# Side-chain preferences of a minibinder against an SsrA-binding protein

An arginine in a loop between strands marked one edge of the binding site on the target, the SsrA-binding protein from Chloroflexota. From there the site ran across a largely hydrophobic strand surface to a histidine and a second arginine. An 80-residue minibinder was modelled against it. Nothing was measured experimentally, and all structures and binding effects are computational predictions.

Target sequence: MARKNRKKKASANGAATSGTMATNRRVRYDYHLLDDFEAGLVLKGSEIKSIRDAKVDISNAYVRISDGEAWLVNAYIAPYESAGIWTQHEPLRERKLLLHRKEIEFLRGRVEQQGLTIVVQRIYIVRGVAKVAISLARGKRHEDRRETIRRRDQERDMARAMRR

Starting binder sequence: QRYDEDDYNFTAEDALLYYNQFKDSMDDDSFEDMSDSDLNLLYRLAKALYKKAKEEGDEELKKELEETMDKIEEIMKKRQ

Modelled complex:
Amino acid sequence: MARKNRKKKASANGAATSGTMATNRRVRYDYHLLDDFEAGLVLKGSEIKSIRDAKVDISNAYVRISDGEAWLVNAYIAPYESAGIWTQHEPLRERKLLLHRKEIEFLRGRVEQQGLTIVVQRIYIVRGVAKVAISLARGKRHEDRRETIRRRDQERDMARAMRR
Amino acid sequence: QRYDEDDYNFTAEDALLYYNQFKDSMDDDSFEDMSDSDLNLLYRLAKALYKKAKEEGDEELKKELEETMDKIEEIMKKRQ
């Protein structure tokens, strides 16, 4: 459309290599999501190709801060079948995230001082480059689990009666 | 070797892997669609690689990185 030059949109024109490749829909069920961050993702060539094919699973992924660096842990990226002679990546290798130094320091402090975790919401592609949406998160289950279990047991009967 | 930029903490290997990710998918329109944050990250990575290419005498990579940095500078200036 001639109006594509004005704005937008056009996922067909300017964003042919853009889009969400994996989403973890469970994290907002399991956690209170606090601060959101967008990170670059350091990948081997075979890994970015698999991500572009949406052959990535982040259902068990999280972020670890170590020695001033942020790492994507437990993200599964399938082997890329057409990769050269066995320059294959390990599917579950840890991968470095690129974040501002201030963001890493903030995350480290919150994780260490407040017992928070860093969850992974999405992996997506922007103009062929992989990005990761991550969030600082507080588990709903730590404190609420004990209260919720007590209340559910009272309402659900059997387990609560047995304890009594 | 590590490059201690004020904004980021990355190694030269990190910078090269991320730059190659971009390079492999790049066309002229890729820069225009990038956010200011992404352009800044790419610029810092390219700058670190440029310093390394200069030290190692890799003139081809040095020239390529200089062109990338110039393109990003042009776009960021327009967005001002």
């Amino acid at each position: 459309m001639a109006r594509k030059n004005r704005k937008k949109k056009a996922s067909a024109n300017g964003a042919a290599t853009s889009g969400t490749m994996a989403t973890n829909r469970r994290v907002r069920y399991d956690y209170h999501l606090l601060d959101d961050f967008e990170a670059g993702l350091v990948l081997k060539g075979s890994e970015i190709k698999s991500i572009r094919d949406a052959k990535v699973d982040i259902s068990n992924a999280y972020v670890r801060i170590s020695d001033g660096e942020a790492w994507l842990v437990n993200a599964y990226i399938a082997p890329y079948e057409s990769a050269g002679i066995w320059t294959q990546h390990e599917p579950l290798r840890e991968r470095k995230l690129l974040l501002h130094r201030k963001e890493i320091e903030f995350l480290r402090g919150r994780v260490e001082q407040q017992g928070l975790t860093i969850v992974v919401q999405r992996i997506y592609i922007v103009r062929g480059v992989a990005k990761v949406a991550i969030s600082l998160a507080r588990g709903k289950r730590h404190e609420d689990r004990r209260e919720t279990i007590r209340r559910r047991d009272q309402e659900r009967d059997m387990a609560r009666a047995m304890r009594r | 070797q590590r490059y201690d930029e004020d904004d980021y903490n990355f190694t030269a290997e990190d910078a090269l892997l991320y730059y190659n990710q971009f390079k492999d998918s790049m066309d002229d329109d890729s820069f225009e669609d990038m956010s200011d944050s992404d352009l800044n990250l790419l610029y810092r990575l390219a700058k670190a690689l440029y310093k390394k290419a200069k030290e190692e005498g890799d003139e081809e990579l040095k020239k390529e990185l200089e062109e990338t940095m110039d393109k990003i500078e042009e776009i960021m200036k327009k967005r001002q």

Each variant was made from the best design up to that point, called the reference, and compared with it. All mutations were in the binder.

## The strand surface and its borders

The first variant combined Asp38→Ser and Leu41→Met in the binder's third helix. Asp38 had formed a salt bridge with target Lys131, despite lying near the like-charged target Glu38, and binder Leu41 had rested against target Leu98. With both mutations, predicted affinity fell sharply, and the starting design remained the reference. The variant could not be placed reliably on the target. Losing the salt bridge or exchanging a branched side chain for a flexible one may have been responsible, but the two were not separated.

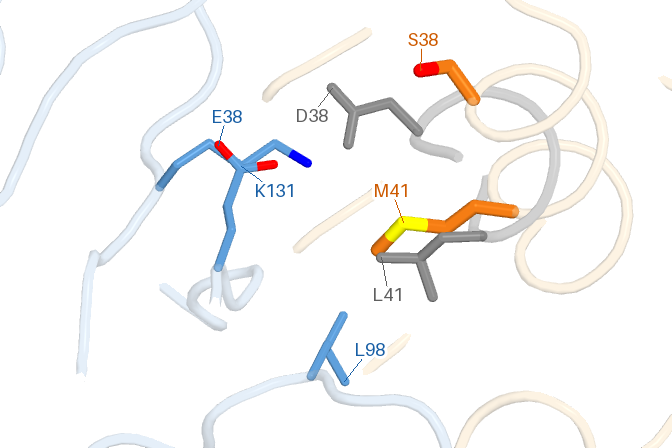
Binder Asp38→Ser and Leu41→Met near target Glu38, Leu98 and Lys131, with old side chains in gray, new ones in orange and target residues in blue. Throughout, dashed lines are the polar contacts of just the one model drawn; the text goes by what most predictions agree on, which may be fewer bonds.

Leu17→Met altered a first-helix residue that had touched target Val42. It left the predicted hold on the target about as it was and was not kept. Methionine reached target Leu43 and Lys44 as well as Val42, while binder Asp14 stopped packing against target Lys96. The wider reach may have been offset by that loss.

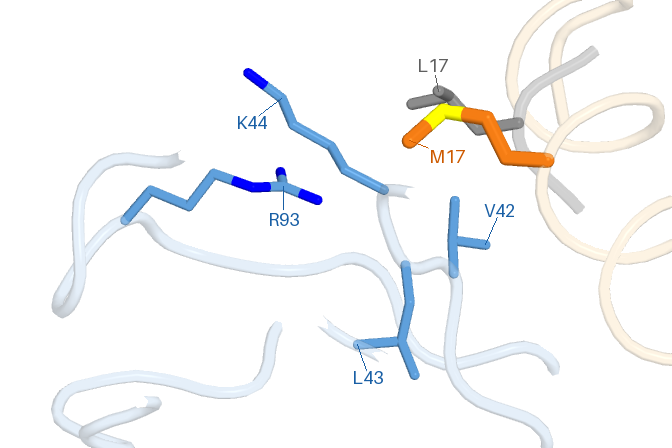
Binder Leu17→Met beside target Val42, Leu43 and Lys44.

Tyr8→Glu replaced a residue in the binder's N-terminal loop that had lain against target Leu99 and His100 and hydrogen-bonded to the histidine. Predicted binding showed a large loss relative to the reference. Glutamate only grazed target Arg101, and the backbone hydrogen bond between binder Asp7 and that arginine disappeared. The aromatic ring had probably anchored the loop in a way that a flexible, charged side chain could not.

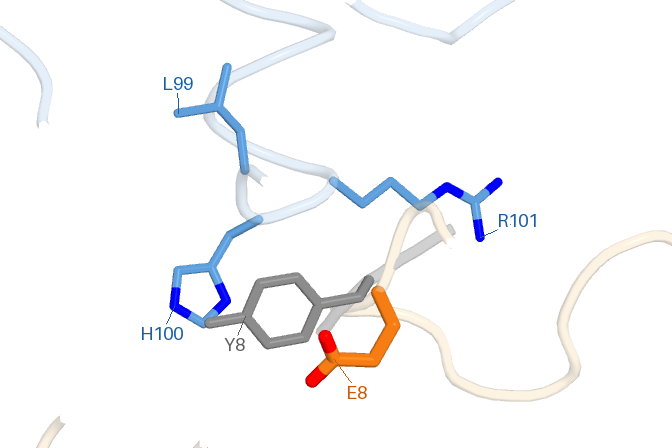
Binder Tyr8→Glu near target Leu99, His100 and Arg101.

## Around the target's Arg127 loop

Ser30→Ala changed a second-helix residue that had no persistent contact with the target. Carrying it, the binder formed a predicted interaction that roughly matched that of the reference, and the mutation was not retained. Alanine made only marginal contact with target Arg127, suggesting that one small side chain did as little here as another.

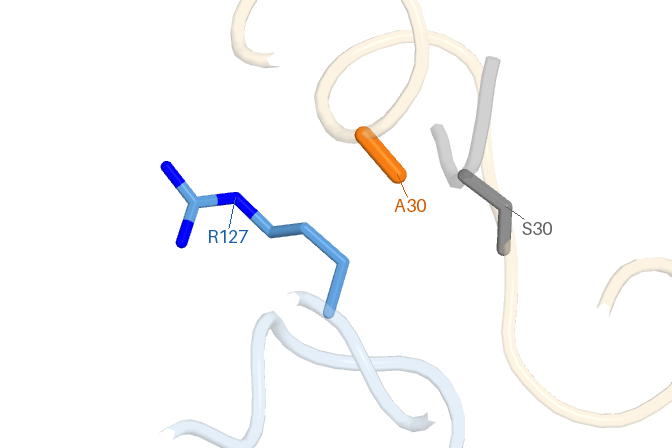
Binder Ser30→Ala near target Arg127.

Ser30→Tyr put a large aromatic side chain at the same unengaged position. With this mutation, affinity was predicted to rise, and the variant became the reference. Tyr30 lay against target Arg127 and hydrogen-bonded with it, including to its backbone. Binder Tyr18 also gained a hydrogen bond to the backbone of target Ala130, although binder Ser25 drew away from target Gly128. Tyrosine probably suited the position because it spanned a gap that serine and alanine could not, offering the arginine both a flat ring and a hydroxyl.

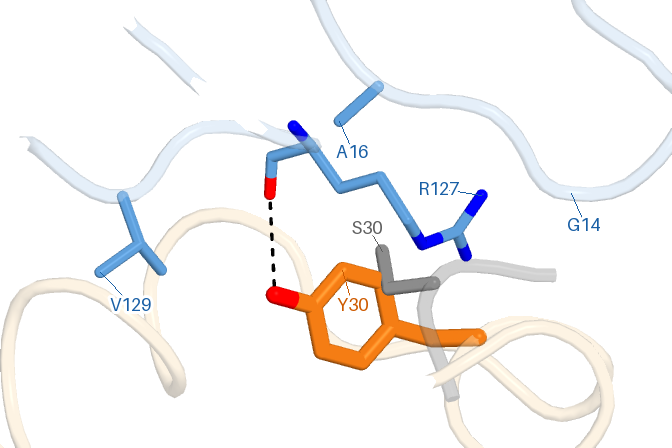
Binder Ser30→Tyr with target Ala16, Arg127 and Val129.

Tyr3→Asp and Gln21→Met were introduced together. Tyr3 had no lasting target contact, whereas Gln21, in the first helix, had hydrogen-bonded to the backbone of target Leu41 and Ala130 and touched target Ile48 and Val129. The pair left the modelled hold looser and was discarded. Asp3 remained off the interface, and Met21 kept the nonpolar contacts but lost the hydrogen bonds. Elsewhere, binder Phe10 met target Leu98, and binder Asp6 lost a backbone hydrogen bond with target Arg101. Removing the glutamine amide, which can both donate to and accept from a backbone, was the likelier cause, though it was not tested alone.

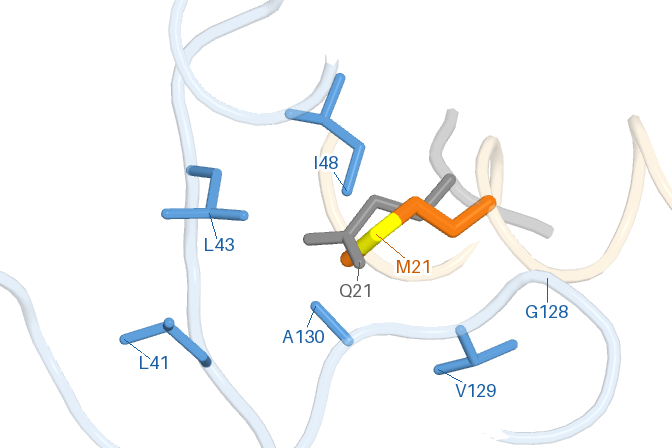
Binder Gln21→Met among target Leu41, Ile48, Val129 and Ala130.

Asp24→Ser with Tyr30→Phe affected a salt bridge to target Arg52 and the tyrosine's contacts with target Arg127. The predicted result was a large loss of binding, so neither was kept. Ser24 retained only a hydrogen bond to Arg52, and Phe30 scarcely reached Arg127. Binder Asp33 moved against Arg127, while binder Tyr18 lost its bond to target Ala130. Removing a charge and a hydroxyl had plausibly weakened two separate attachments at once.

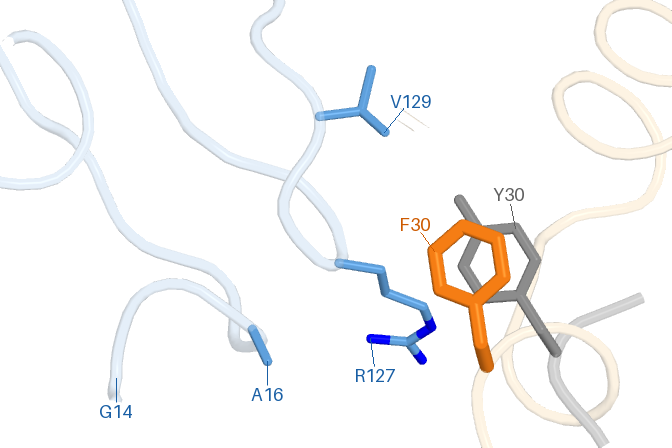
Binder Tyr30→Phe near target Ala16, Arg127 and Val129.

Phe22→Tyr added a hydroxyl to a first-helix ring that had rested on target Val129. Carrying it, the binder formed a weaker predicted interaction than the reference, and phenylalanine stayed. Tyr22 still touched Val129 but gained no hydrogen bond to the target, and binder Asp6 lost its backbone bond with target Arg101. An unpaired hydroxyl beside a nonpolar surface may have been costly, although the contacts gave no clear explanation.

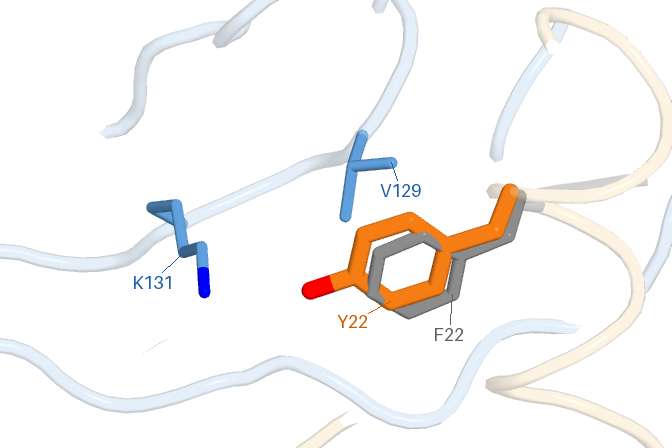
Binder Phe22→Tyr beside target Val129 and Lys131.

The next variant paired Ser25→Asp with Tyr30→Phe. Ser25 had only brushed target Ala16, Arg127 and Gly128, while Tyr30 had packed and hydrogen-bonded at Arg127. Predicted affinity fell, and the reference was unchanged. Asp25 made slight contact with target Arg52 without a salt bridge, and Phe30 again hardly engaged Arg127. Binder Tyr18 lost its contacts with target Leu41 and Ala130, and binder Gln21 lost target Val129. The behaviour of Phe30 in both variants suggested that the hydroxyl held the ring in place, but Tyr30→Phe was never examined alone.

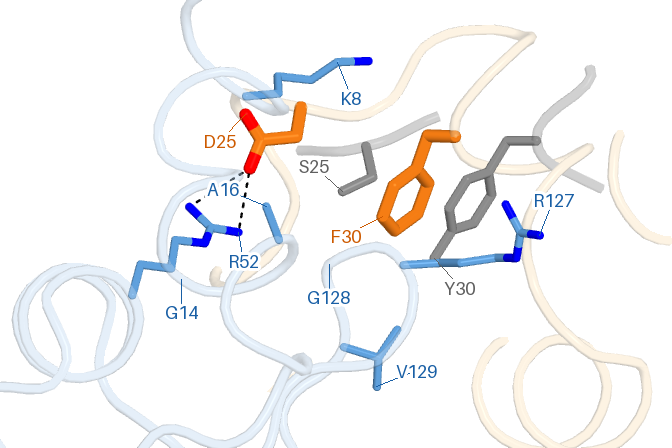
Binder Ser25→Asp and Tyr30→Phe near target Arg52, Arg127 and Gly128.

Asp33→Gly removed a second-helix side chain that had formed a salt bridge with target Arg127. It left the predicted hold essentially as it was and was not adopted. Gly33 had little contact with the arginine, and binder Phe10 gained contact with target Leu98. The salt bridge apparently contributed little, perhaps because Tyr30 already engaged the same residue.

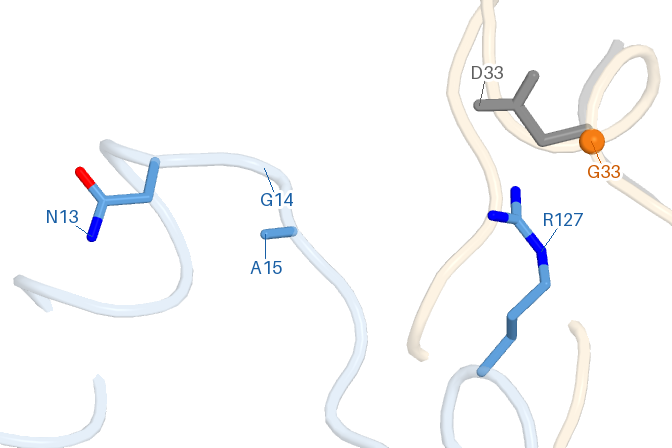
Binder Asp33→Gly near target Gly14, Ala15 and Arg127.

## The binder's N-terminal loop and helical contacts

Asn9→Trp and Thr11→Glu both lay in the binder's N-terminal loop. Asn9 had made a backbone hydrogen bond with target Lys96, which Thr11 touched only lightly. Computed binding showed a large loss relative to the reference, and the pair was dropped. No dependable bound arrangement emerged. Tryptophan may have been too bulky, or the added charge may have disturbed the loop, but neither explanation could be checked against contacts.

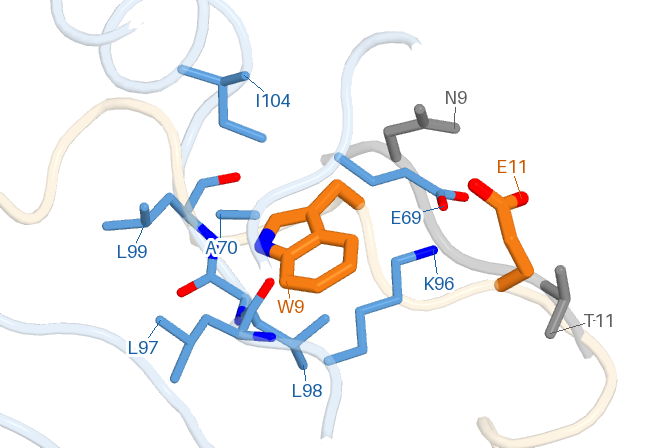
Binder Asn9→Trp and Thr11→Glu, laid onto the earlier design's pose, near target Glu69, Lys96, Leu99 and Ile104.

Asn9→Glu with Tyr30→Asn changed the residues bonded to target Lys96 and Arg127, respectively. Carrying both, the binder formed a much weaker predicted interaction, and the reference stood. Glu9 made a salt bridge with target Arg101, but Asn30 had no sustained target contact. Binder Ser25 regained target Gly128, while binder Tyr8, Tyr18 and Asp33 lost polar links to target Arg101, Ala130 and Arg127, respectively. The new salt bridge evidently did not make up for these losses, which may have stemmed largely from shortening residue 30.

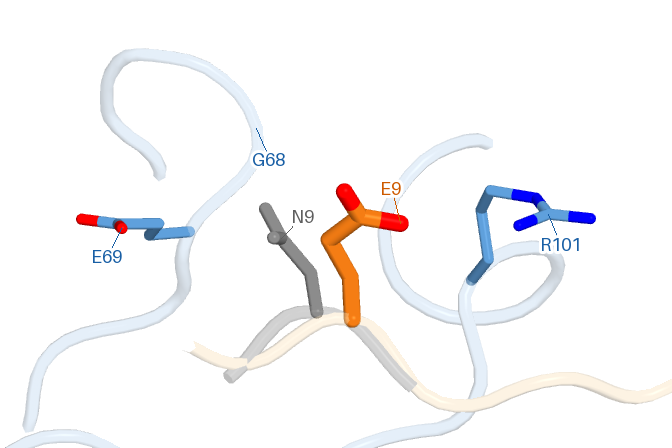
Binder Asn9→Glu near target Gly68, Glu69 and Arg101.

Leu17→Tyr enlarged a side chain that, in this reference, had contacted target Val42 and Leu43. With the tyrosine, affinity was predicted to fall steeply, and leucine was retained. The variant had no well-defined position on the target. Since flexible methionine had been tolerated, the rigid ring and its hydroxyl probably fitted this spot poorly.

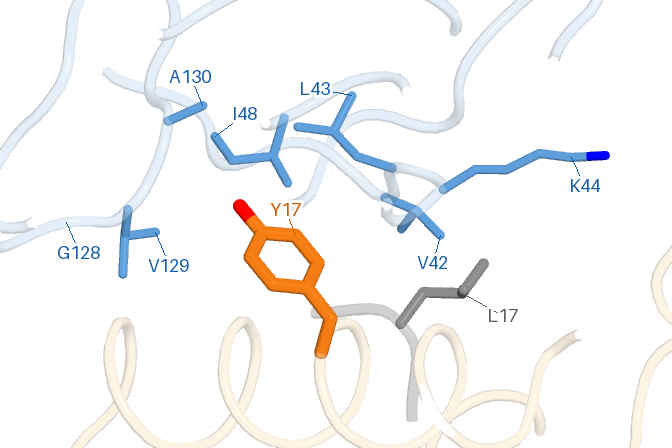
Binder Leu17→Tyr near target Val42, Leu43, Lys44 and Ile48.

Asp33→Glu lengthened the side chain that formed a salt bridge with target Arg127. The modelled hold stayed about the same, and aspartate was kept. Glu33 preserved the bridge and added packing against the arginine. Together with the glycine variant, this suggested that position 33 was permissive.

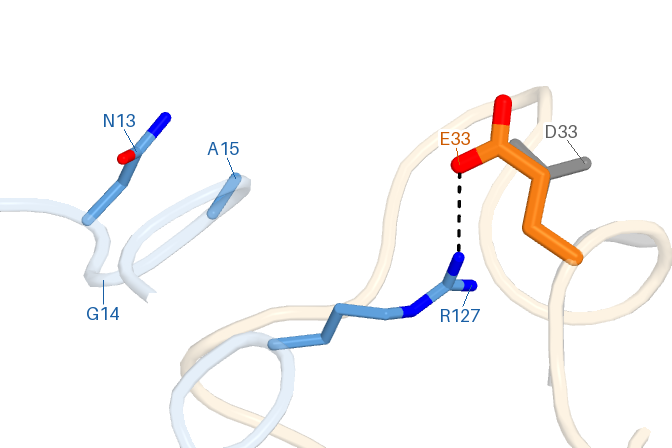
Binder Asp33→Glu near target Gly14, Ala15 and Arg127.

Asn9→Val was combined with Ser25→Gln, replacing the residue bonded to target Lys96 and the one that skimmed target Ala16, Arg127 and Gly128. Predicted binding showed a gain, and this variant became the reference. Val9 formed a backbone-to-backbone hydrogen bond with target Leu99 and nestled against target Arg101 and Ile104, while Gln25 reached target Gly128. Binder Asp6 and Tyr8 lost backbone bonds with Arg101. Compact, β-branched valine favors an extended backbone and may have suited pairing with the target strand better than tryptophan or glutamate. The gain could not, however, be assigned to either mutation alone.

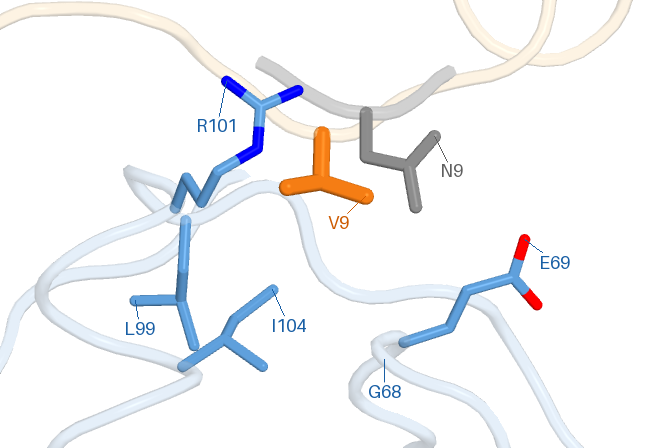
Binder Asn9→Val near target Leu99, Arg101 and Ile104.

Leu17→Phe replaced a leucine that now touched target Val42 and Lys44. Carrying it, the binder formed a weaker predicted interaction than the reference, and the mutation was rejected. Phe17 touched the same residues, so the contacts did not explain the decline. The three substitutions at this position were consistent with a preference for non-aromatic side chains.

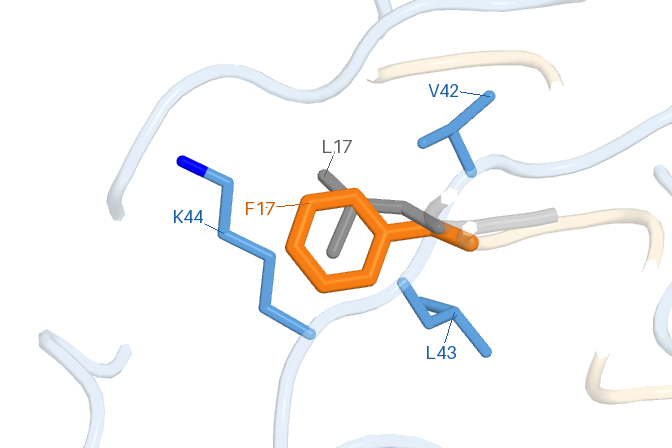
Binder Leu17→Phe beside target Val42, Leu43 and Lys44.

## The interface as a whole

The best design carried Asn9→Val, Ser25→Gln and Ser30→Tyr. It was predicted to bind far better than the starting design, and its interface was modelled with confidence.

Final binder sequence: QRYDEDDYVFTAEDALLYYNQFKDQMDDDYFEDMSDSDLNLLYRLAKALYKKAKEEGDEELKKELEETMDKIEEIMKKRQ

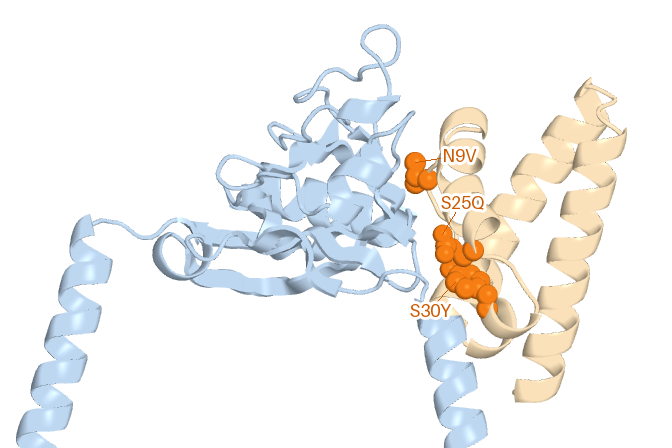
The final complex, with the target in pale blue, the binder in pale orange and side chains that differ from the start as orange spheres.

The predictions favored a binder that covered the target's hydrophobic strands and was secured at both edges. At one edge, binder Tyr8 supplied a ring and a hydrogen bond at target Leu99 and His100, next to a compact hydrophobic Val9 at target Arg101 and Ile104. At the other, binder Tyr30 supplied a ring and a hydroxyl at target Arg127, with Gln25 nearby at target Gly128. Val9 and Gln25 were supported only as a pair.

Between the edges, the predictions favored an aliphatic side chain at binder position 17 against target Val42, and phenylalanine at 22 against target Val129. Binder Tyr18 lay across target Leu41, Leu98 and Val129 and Asp14 paired with target Lys96, though neither was varied. Paired mutations also argued, less firmly, for keeping the backbone-binding amide of binder Gln21, the acidic Asp24 and Asp38, and binder Leu41. Position 33 tolerated both a longer acid and no side chain. The predictions disfavored glutamate at 8, aromatic rings at 17, a hydroxyl on the ring at 22, and combinations that placed tryptophan or glutamate at 9 or removed the tyrosine at 30.